# Shaping a minibinder for a bacterial MoaD/ThiS family protein

A methionine on one strand of the target offers a binder two kinds of contact: a backbone available for hydrogen bonding and a flexible, nonpolar side chain. The target is a bacterial MoaD/ThiS family protein, and the binder is an 82-residue minibinder with three helices.

Target sequence: MALKIEVEFSPVFQTAFQSSSVLIELDEDEGTVKGLLRRLSSESEGKITSLLFEEGSDSVLPGLMVMVNNRMFTGPALNEQVVHLRDEDRVSLLYFVSGG

Starting binder sequence: SNALTFEEMVDVARELIRQASNSDDAGLREKAIRWKARLDAIIEQYEREGGRSDEAASKLLDLIKDAMYAVTRAMLEALARQ

Folding the sequences together gives this model.
Amino acid sequence: MALKIEVEFSPVFQTAFQSSSVLIELDEDEGTVKGLLRRLSSESEGKITSLLFEEGSDSVLPGLMVMVNNRMFTGPALNEQVVHLRDEDRVSLLYFVSGG
Amino acid sequence: SNALTFEEMVDVARELIRQASNSDDAGLREKAIRWKARLDAIIEQYEREGGRSDEAASKLLDLIKDAMYAVTRAMLEALARQ
């Protein structure tokens, strides 16, 4: 069955999607945060890939933060362990630049 | 789970508030003052409720989202004016 995930975007992502949010339907085998990020890269036709992943890699960038319902994960955390999504999860993509 | 702890999320909020406090945008600096007060109230609630408050944690996530959107938007607008 498909998972229905509501995705909210911080401003840096909104230009590529021309929206503050989208609904994404994932297959169960895509049902991880990283799976969602891969799908969003594809849905944007590659426009946001460099905001999500290190060049030529499936490693999530350290500046990306992902909020899943009431939990928050950094890019490095998403590279170290699989975070599963459940149907109707709400995900927010945030971009955090430290040391500015 | 590798989710951030409440304390780690507080650190994120403090850094966002620091960035907003140092902004050339007076409106963002004023928001930083209000976000600091909001953060202090959230921390007090969390401590009062024994360090296991789902409500305080949810308020903290809302604060982070609000601050991150505003700081990021201000940065993008400044770049567009160049």
């Amino acid at each position: 069955m498909a998972l229905k995930i509501e995705v909210e975007f911080s401003p840096v992502f909104q230009t590529a999607f021309q929206s503050s949010s989208v609904l994404i339907e994932l297959d169960e085998d895509e049902g991880t945060v990283k799976g969602l990020l891969r799908r969003l890269s594809s849905e944007s036709e590659g426009k946001i890939t460099s905001l999500l992943f290190e060049e030529g890699s499936d490693s999530v960038l350290p500046g990306l933060m992902v909020m899943v319902n009431n939990r928050m994960f950094t890019g490095p955390a998403l590279n170290e362990q699989v975070v599963h999504l459940r149907d109707e999860d709400r995900v927010s993509l945030l971009y955090f630049v430290s040391g500015g | 789970s590798n989710a951030l702890t409440f304390e780690e999320m507080v650190d994120v909020a403090r850094e966002l508030i620091r960035q907003a406090s140092n902004s050339d945008d007076a409106g963002l600096r004023e928001k930083a003052i209000r976000w600091k007060a909001r953060l202090d109230a959230i921390i007090e609630q969390y401590e009062r409720e024994g360090g296991r408050s789902d409500e305080a944690a949810s308020k903290l996530l809302d604060l982070i989202k609000d601050a991150m959107y505003a700081v990021t938007r201000a940065m993008l607008e400044a770049l567009a004016r160049q």

That methionine is target Met72, and it pairs backbone to backbone with Leu4 in the binder's N-terminal loop. From binder helix 1, Val12 and Leu16 lean on target Phe96. Helix 3 stretches from target Met67 to Pro11, and along the way its Lys65 forms a salt bridge with target Glu8.

All structures and outcomes described here are computed predictions, with no experiment behind them. Each candidate applies several swaps to the running best, initially the starting binder, and is compared with it. Swaps always refer to binder residues.

## The middle of the interface and the helices behind it

Candidate 1 combines Met9Leu in helix 1 with Met68His in helix 3 and is predicted to bind better. Binder Leu9 rests on target Met72, as the methionine did. His68 preserves the packing against target Leu94, Tyr95 and Phe96 and adds a hydrogen bond to target Ser10. A ring with polar nitrogens plausibly suits this border between nonpolar side chains and a hydroxyl, although neither swap is tested alone. Both are carried forward.

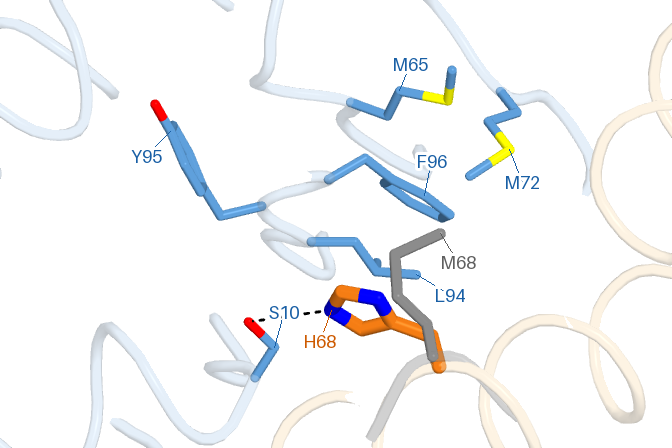
Met68His near target Ser10, Leu94, Tyr95 and Phe96, with the old side chain gray, the new one orange and target residues blue. The close-ups each come from a single predicted structure, whose polar contacts are dashed; only those that persist from model to model count as bonds in the text.

Candidate 2, Val10Ala in helix 1 and Trp35Phe in helix 2, is predicted to be harmless but no help. Neither position makes lasting contact with the target before or after, which may be why smaller side chains are tolerated. The running best stays as it is.

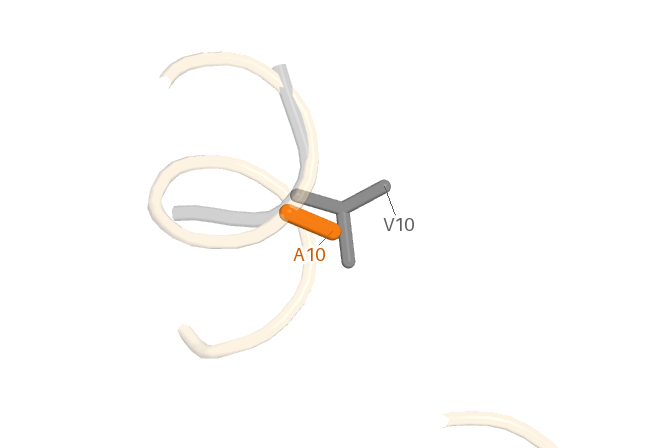
Val10Ala, with no target residue near enough to be drawn.

## The N-terminal loop and the length of helix 3

Candidate 3 makes Asn2Thr and Ala3Gly in the loop, with Ile64Leu and Tyr69Arg in helix 3, and is predicted to weaken binding greatly. Thr2 still hydrogen-bonds to target Gln81, but Gly3 only grazes target Arg71 and Phe73, and Leu64 loses the packing on target Met67. Arg69 retains target Pro11 while giving up the tyrosine's hydrogen bond to the target Phe9 backbone. The interface appears to loosen at both ends.

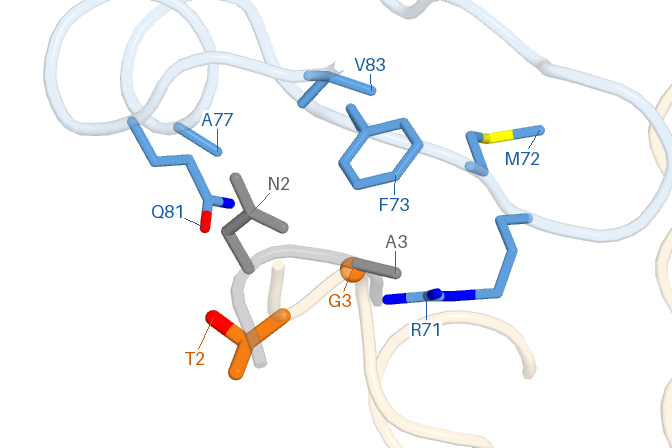
Asn2Thr and Ala3Gly beside target Arg71, Phe73, Ala77 and Gln81.

With Asn2Leu, Leu4Ala, Leu61Trp and Leu76Tyr, candidate 4 is predicted to bind far worse. It cannot be placed reliably on the target, so its new contacts are unknown. In the running best, binder Leu4 and Leu61 both touch target Met72. Shrinking one and enlarging the other could spoil that fit, though the remaining swaps may contribute.

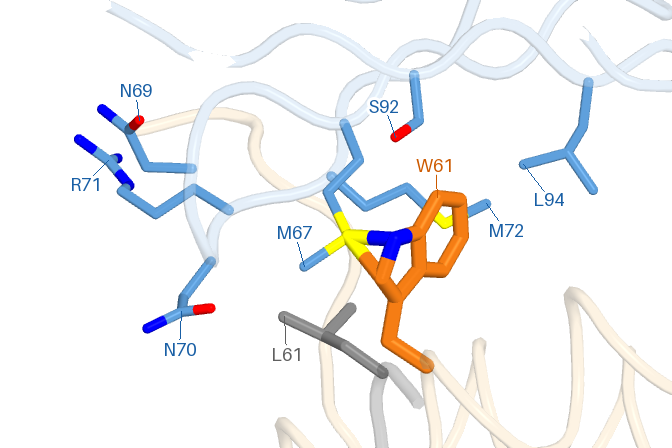
Leu61Trp among target Met67, Asn70, Arg71 and Met72.

Candidate 5 pairs Ile64Ala with Leu76Met and is predicted to diminish binding sharply. Met76 covers target Pro11 and Val12 just as leucine did. Ala64, however, no longer reaches target Met67, and binder His68 loses its packing on target Ser10. Missing nonpolar bulk at position 64 is the likelier cause.

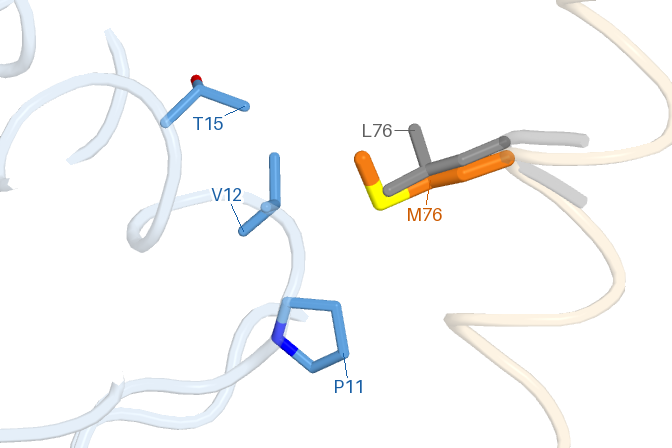
Leu76Met next to target Pro11, Val12 and Thr15.

Leu9Asp and Leu76Lys, the swaps of candidate 6, are predicted to be harmful. Asp9 scarcely meets target Met72, and Lys76 trades packing on target Pro11 and Val12 for a glancing touch of Pro11 and Thr15. Binder Tyr69 also loses its hydrogen bond to target Phe9. Charged groups are costly to remove from water, which may explain their poor fit at these nonpolar spots.

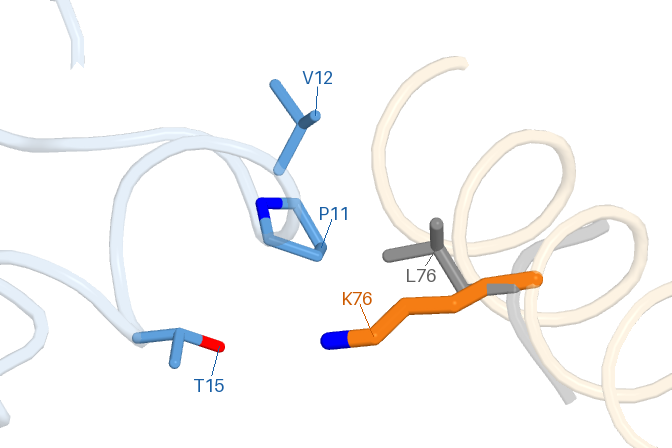
Leu76Lys with target Pro11, Val12 and Thr15.

Candidate 7 carries Asn2Ala, Ala3Asn, Lys65Thr and Tyr69Arg and is predicted to bind much worse. No dependable arrangement of the complex emerges, so any explanation rests on the old contacts. Threonine cannot reproduce the lysine's salt bridge to target Glu8, and arginine lacks the aromatic ring of the tyrosine that lay against target Phe9, Ser10 and Pro11.

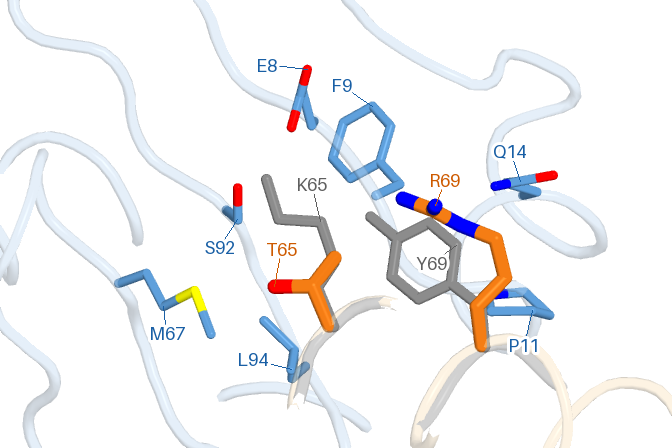
Tyr69Arg and Lys65Thr, laid onto the earlier design's pose, near target Glu8, Phe9, Pro11 and Met67.

In candidate 8, Leu9Ala and His68Asn are predicted to leave binding about the same. Ala9 largely lets go of target Met72, but binder Val12 takes up contact there. Asn68 loses the hydrogen bond to target Ser10 and makes one to the target Tyr95 backbone, while binder Glu15 gains contacts with target Phe96 and Gly99. Gains may offset losses, and the Ser10 bond appears replaceable. The running best keeps Leu9 and His68.

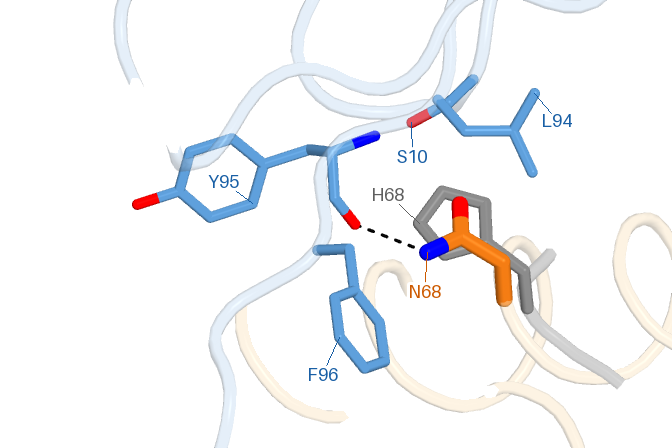
His68Asn beside target Ser10, Leu94, Tyr95 and Phe96.

Candidate 9, Arg18Tyr with Ile64Lys, is predicted to be very harmful, and its position on the target is uncertain. Binder Arg18 in helix 1 has no regular partner on the target, whereas Ile64 sits against target Met67. Placing a charge in that nonpolar neighborhood is the more plausible source of trouble.

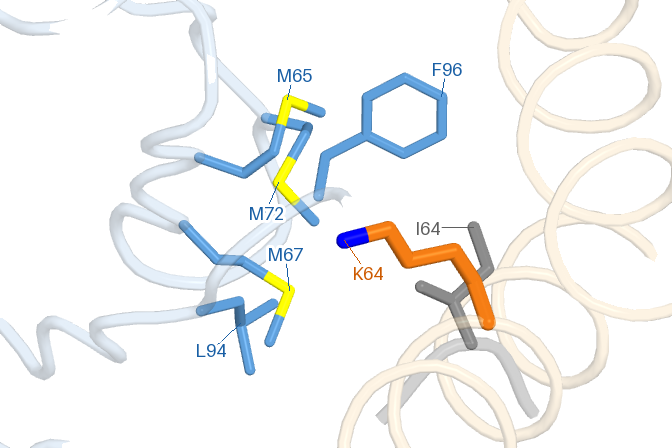
Ile64Lys among target Met65, Met67, Met72 and Leu94.

## Behind the interface, where helices 2 and 3 join

Candidate 10 introduces Glu47Arg in helix 2, Arg52Met in the following loop, and Glu55Asp and Ala56Val in helix 3. Together they are predicted to boost binding. None of these positions holds a target contact before or after. Elsewhere, binder Leu4 gains packing on target Phe73, Leu61 reaches target Arg71, and Lys65 adds a hydrogen bond to target Ser92. The helices may settle differently, but the contacts do not reveal how or through which swap. All four enter the running best.

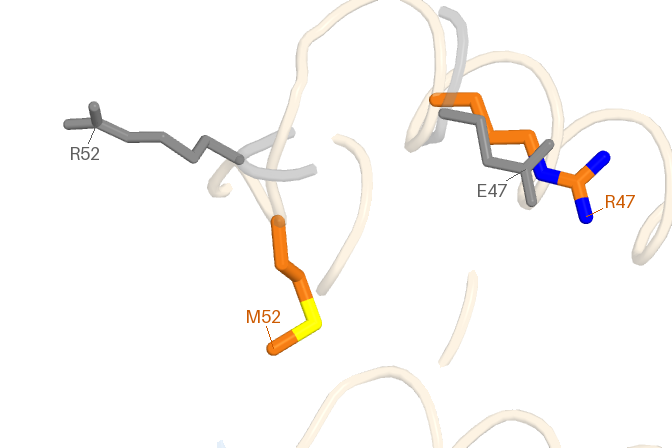
Glu47Arg and Arg52Met, with no target residue close enough to appear.

## The face against the target's strands, and its support

Ala3Met, Leu4Tyr, Leu16Tyr and Lys65Glu make up candidate 11, which is predicted to weaken binding greatly. Met3 keeps the alanine's partners, but Tyr4 loses the backbone pairing with target Met72. Tyr16 exchanges packing on target Phe96 for a hydrogen bond to the target Tyr95 backbone. Glu65 forms a salt bridge with target Arg90 in place of the one with Glu8. The new polar contacts apparently fail to repay what is lost.

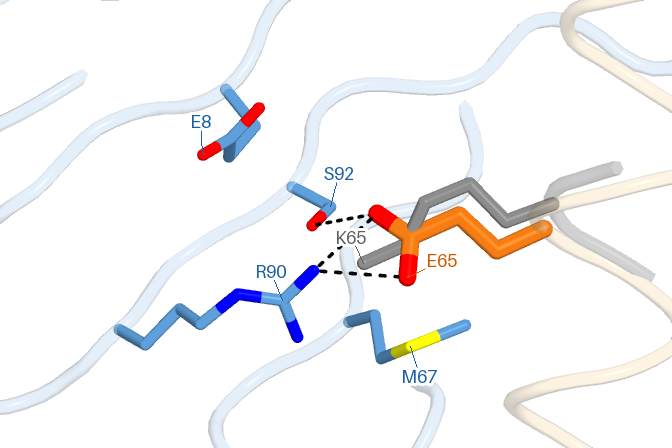
Lys65Glu near target Glu8, Met67, Arg90 and Ser92.

Candidate 12, with His68Leu and Met75Glu in helix 3, is predicted to bind far worse. In the running best, His68 hydrogen-bonds to both target Ser10 and the target Tyr95 backbone. Leucine still lies against target Leu94 and Phe96, but its side chain can form neither bond. Glu75 maintains contact with target Val97, though it brings a charge to a nonpolar partner. Either mismatch could matter.

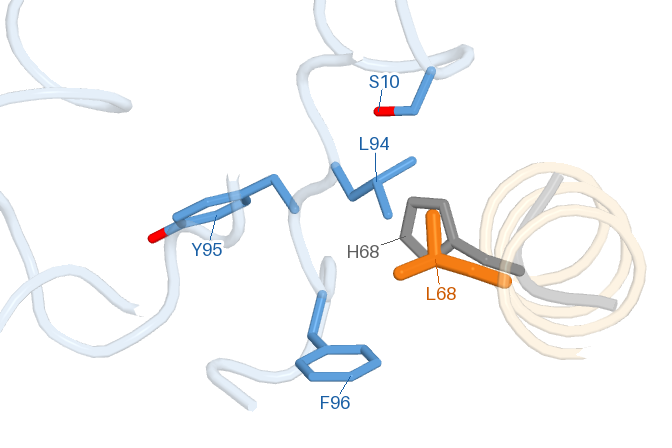
His68Leu with target Ser10, Leu94, Tyr95 and Phe96.

For candidate 13, Ala3Ile and Lys65Leu are predicted to diminish binding severely. Ile3 stays against target Arg71 and Phe73. Leu65 touches target Met67 and Leu94 but forfeits the salt bridge to target Glu8 and the hydrogen bond to target Ser92. Lysine probably suits this position because its carbon chain can pack while its charged tip reaches polar partners. Leucine supplies only the packing.

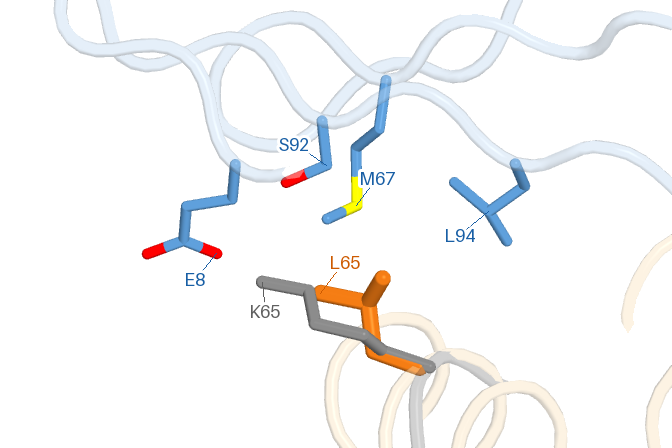
Lys65Leu beside target Glu8, Met67, Ser92 and Leu94.

Candidate 14 places Gly27Asp and Lys36Ser in helix 2 and is predicted to be harmless, with no gain. Neither the old nor the new residues engage the target, consistent with a helix that mainly supports the other two. The swaps are not kept.

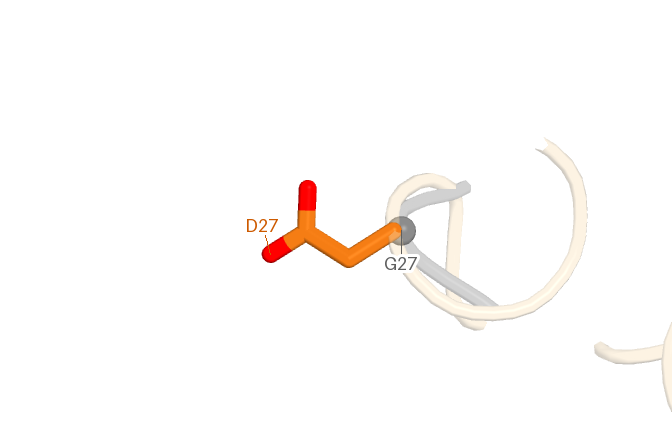
Gly27Asp, with no target residue within drawing range.

Leu61His and Ile64Tyr, in candidate 15, are predicted to be very harmful. His61 retains the leucine's partners and adds a hydrogen bond to the target Asn70 backbone. Tyr64 leaves target Met67 for Met65, Met72 and Leu94. Meanwhile, binder Leu16 loses target Phe96, and Lys65 loses target Met67. The rings may wedge neighboring residues away, so new local contacts need not mean a better overall fit.

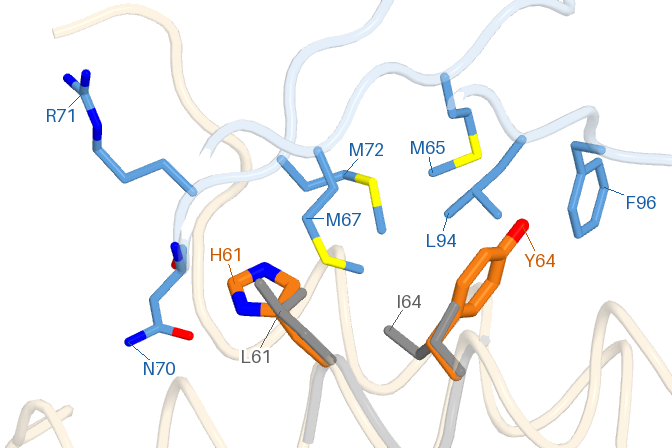
Leu61His and Ile64Tyr among target Met65, Met67, Asn70, Met72 and Leu94.

Candidate 16 makes Leu61Ile and Ile64Leu and is predicted to bind worse. Ile61 keeps target Met67 and Asn70 but loses Arg71 and Met72, while Leu64 still meets target Met67. Binder Lys65 loses its bond to target Ser92 and lies near the like charge of target Arg90. Since leucine and isoleucine differ only in branching, this patch seems sensitive to shape as well as hydrophobicity.

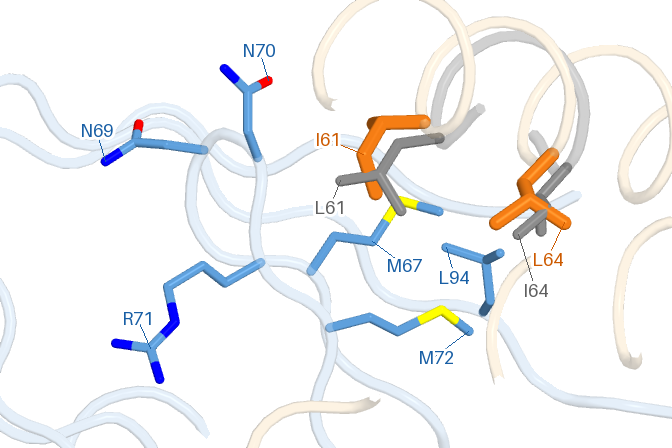
Leu61Ile and Ile64Leu near target Met67, Asn70, Arg71 and Met72.

## Around target Pro11

In candidate 17, His68Val and Arg73Ala are predicted to weaken binding. Of the histidine's partners, Val68 retains only target Leu94, and its hydrogen bonds are gone. Ala73 hardly reaches target Pro11, which binder Thr72 also releases. Read alongside the methionine, asparagine and leucine variants, this suggests that position 68 benefits from a side chain able to hydrogen-bond.

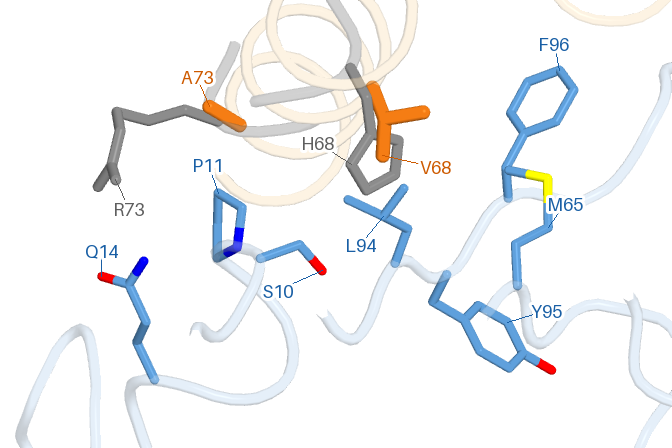
His68Val and Arg73Ala with target Ser10, Pro11, Leu94 and Tyr95.

Candidate 18 joins Gln19Asp in helix 1 to Leu76Pro in helix 3 and is predicted to diminish binding. Position 19 has no persistent target contact in either design. Pro76 abandons target Pro11 and Val12, and the hydrogen bonds from binder His68 to target Ser10 and from Tyr69 to target Phe9 disappear. Proline lacks the backbone hydrogen that a helix uses, so a distortion may spread along helix 3.

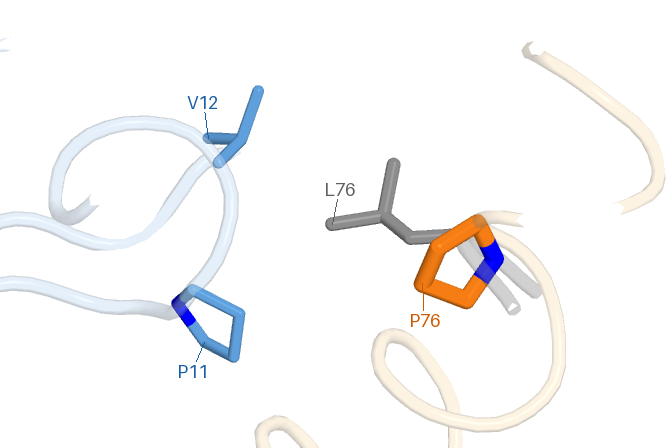
Leu76Pro beside target Pro11 and Val12.

Ser58Ala and Arg73Tyr, the helix 3 swaps of candidate 19, are predicted to make little difference to binding. Position 58 only brushes target Asn70 with either side chain. Tyr73 has a lighter touch on target Pro11 than arginine had, suggesting that this contact is peripheral. Neither swap is adopted.

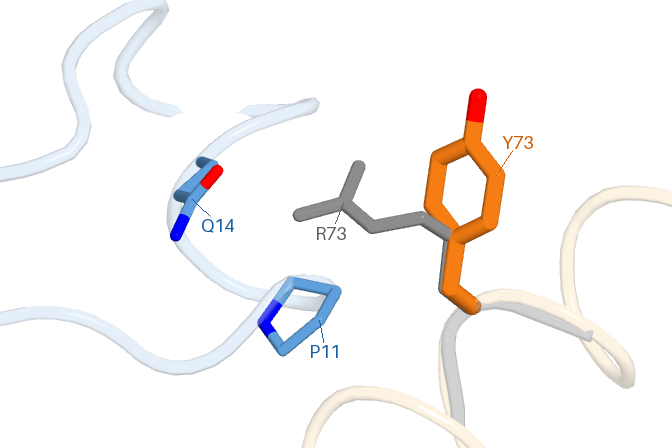
Arg73Tyr near target Pro11 and Gln14.

## The interface as a whole

The overall best is candidate 10, which carries Met9Leu, Glu47Arg, Arg52Met, Glu55Asp, Ala56Val and Met68His. It is predicted to bind far better than the starting binder, and its interface is modelled with confidence.

Final binder sequence: SNALTFEELVDVARELIRQASNSDDAGLREKAIRWKARLDAIIEQYRREGGMSDDVASKLLDLIKDAHYAVTRAMLEALARQ

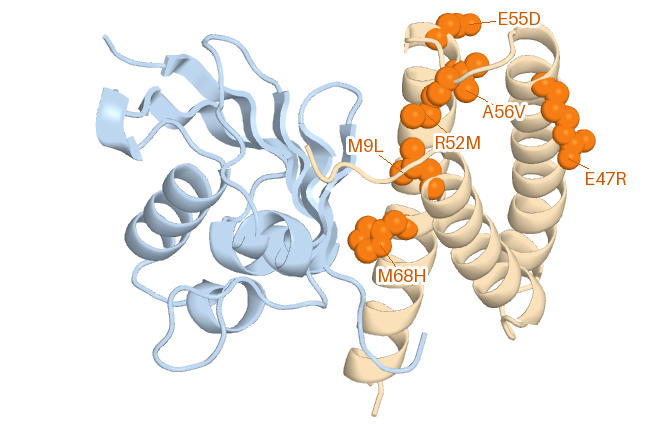
The final complex, with the target pale blue, the binder pale orange and side chains that differ from the start as orange spheres.

Because swaps always come in groups, preferences at single positions remain inferences. The predictions favor a closely fitted nonpolar face: binder Leu61 and Ile64 on target Met67, binder Val12 and Leu16 on target Phe96, and binder Leu76 on target Pro11 and Val12. At one end, binder Leu4 keeps its backbone paired with target Met72, with an uncharged residue at position 9 alongside.

Within that face, the predictions favor specific polar side chains: lysine at 65 for target Glu8 and Ser92, histidine or possibly asparagine at 68 for target Ser10 or the Tyr95 backbone, and tyrosine at 69 for the target Phe9 backbone. They disfavor charges at binder positions 9, 64 and 76, altered size or branching at 61 and 64, purely nonpolar side chains at 65 and 68, and proline at 76. Positions away from the target appear more forgiving, and those around the junction of helices 2 and 3 can improve predicted binding without any lasting contact of their own.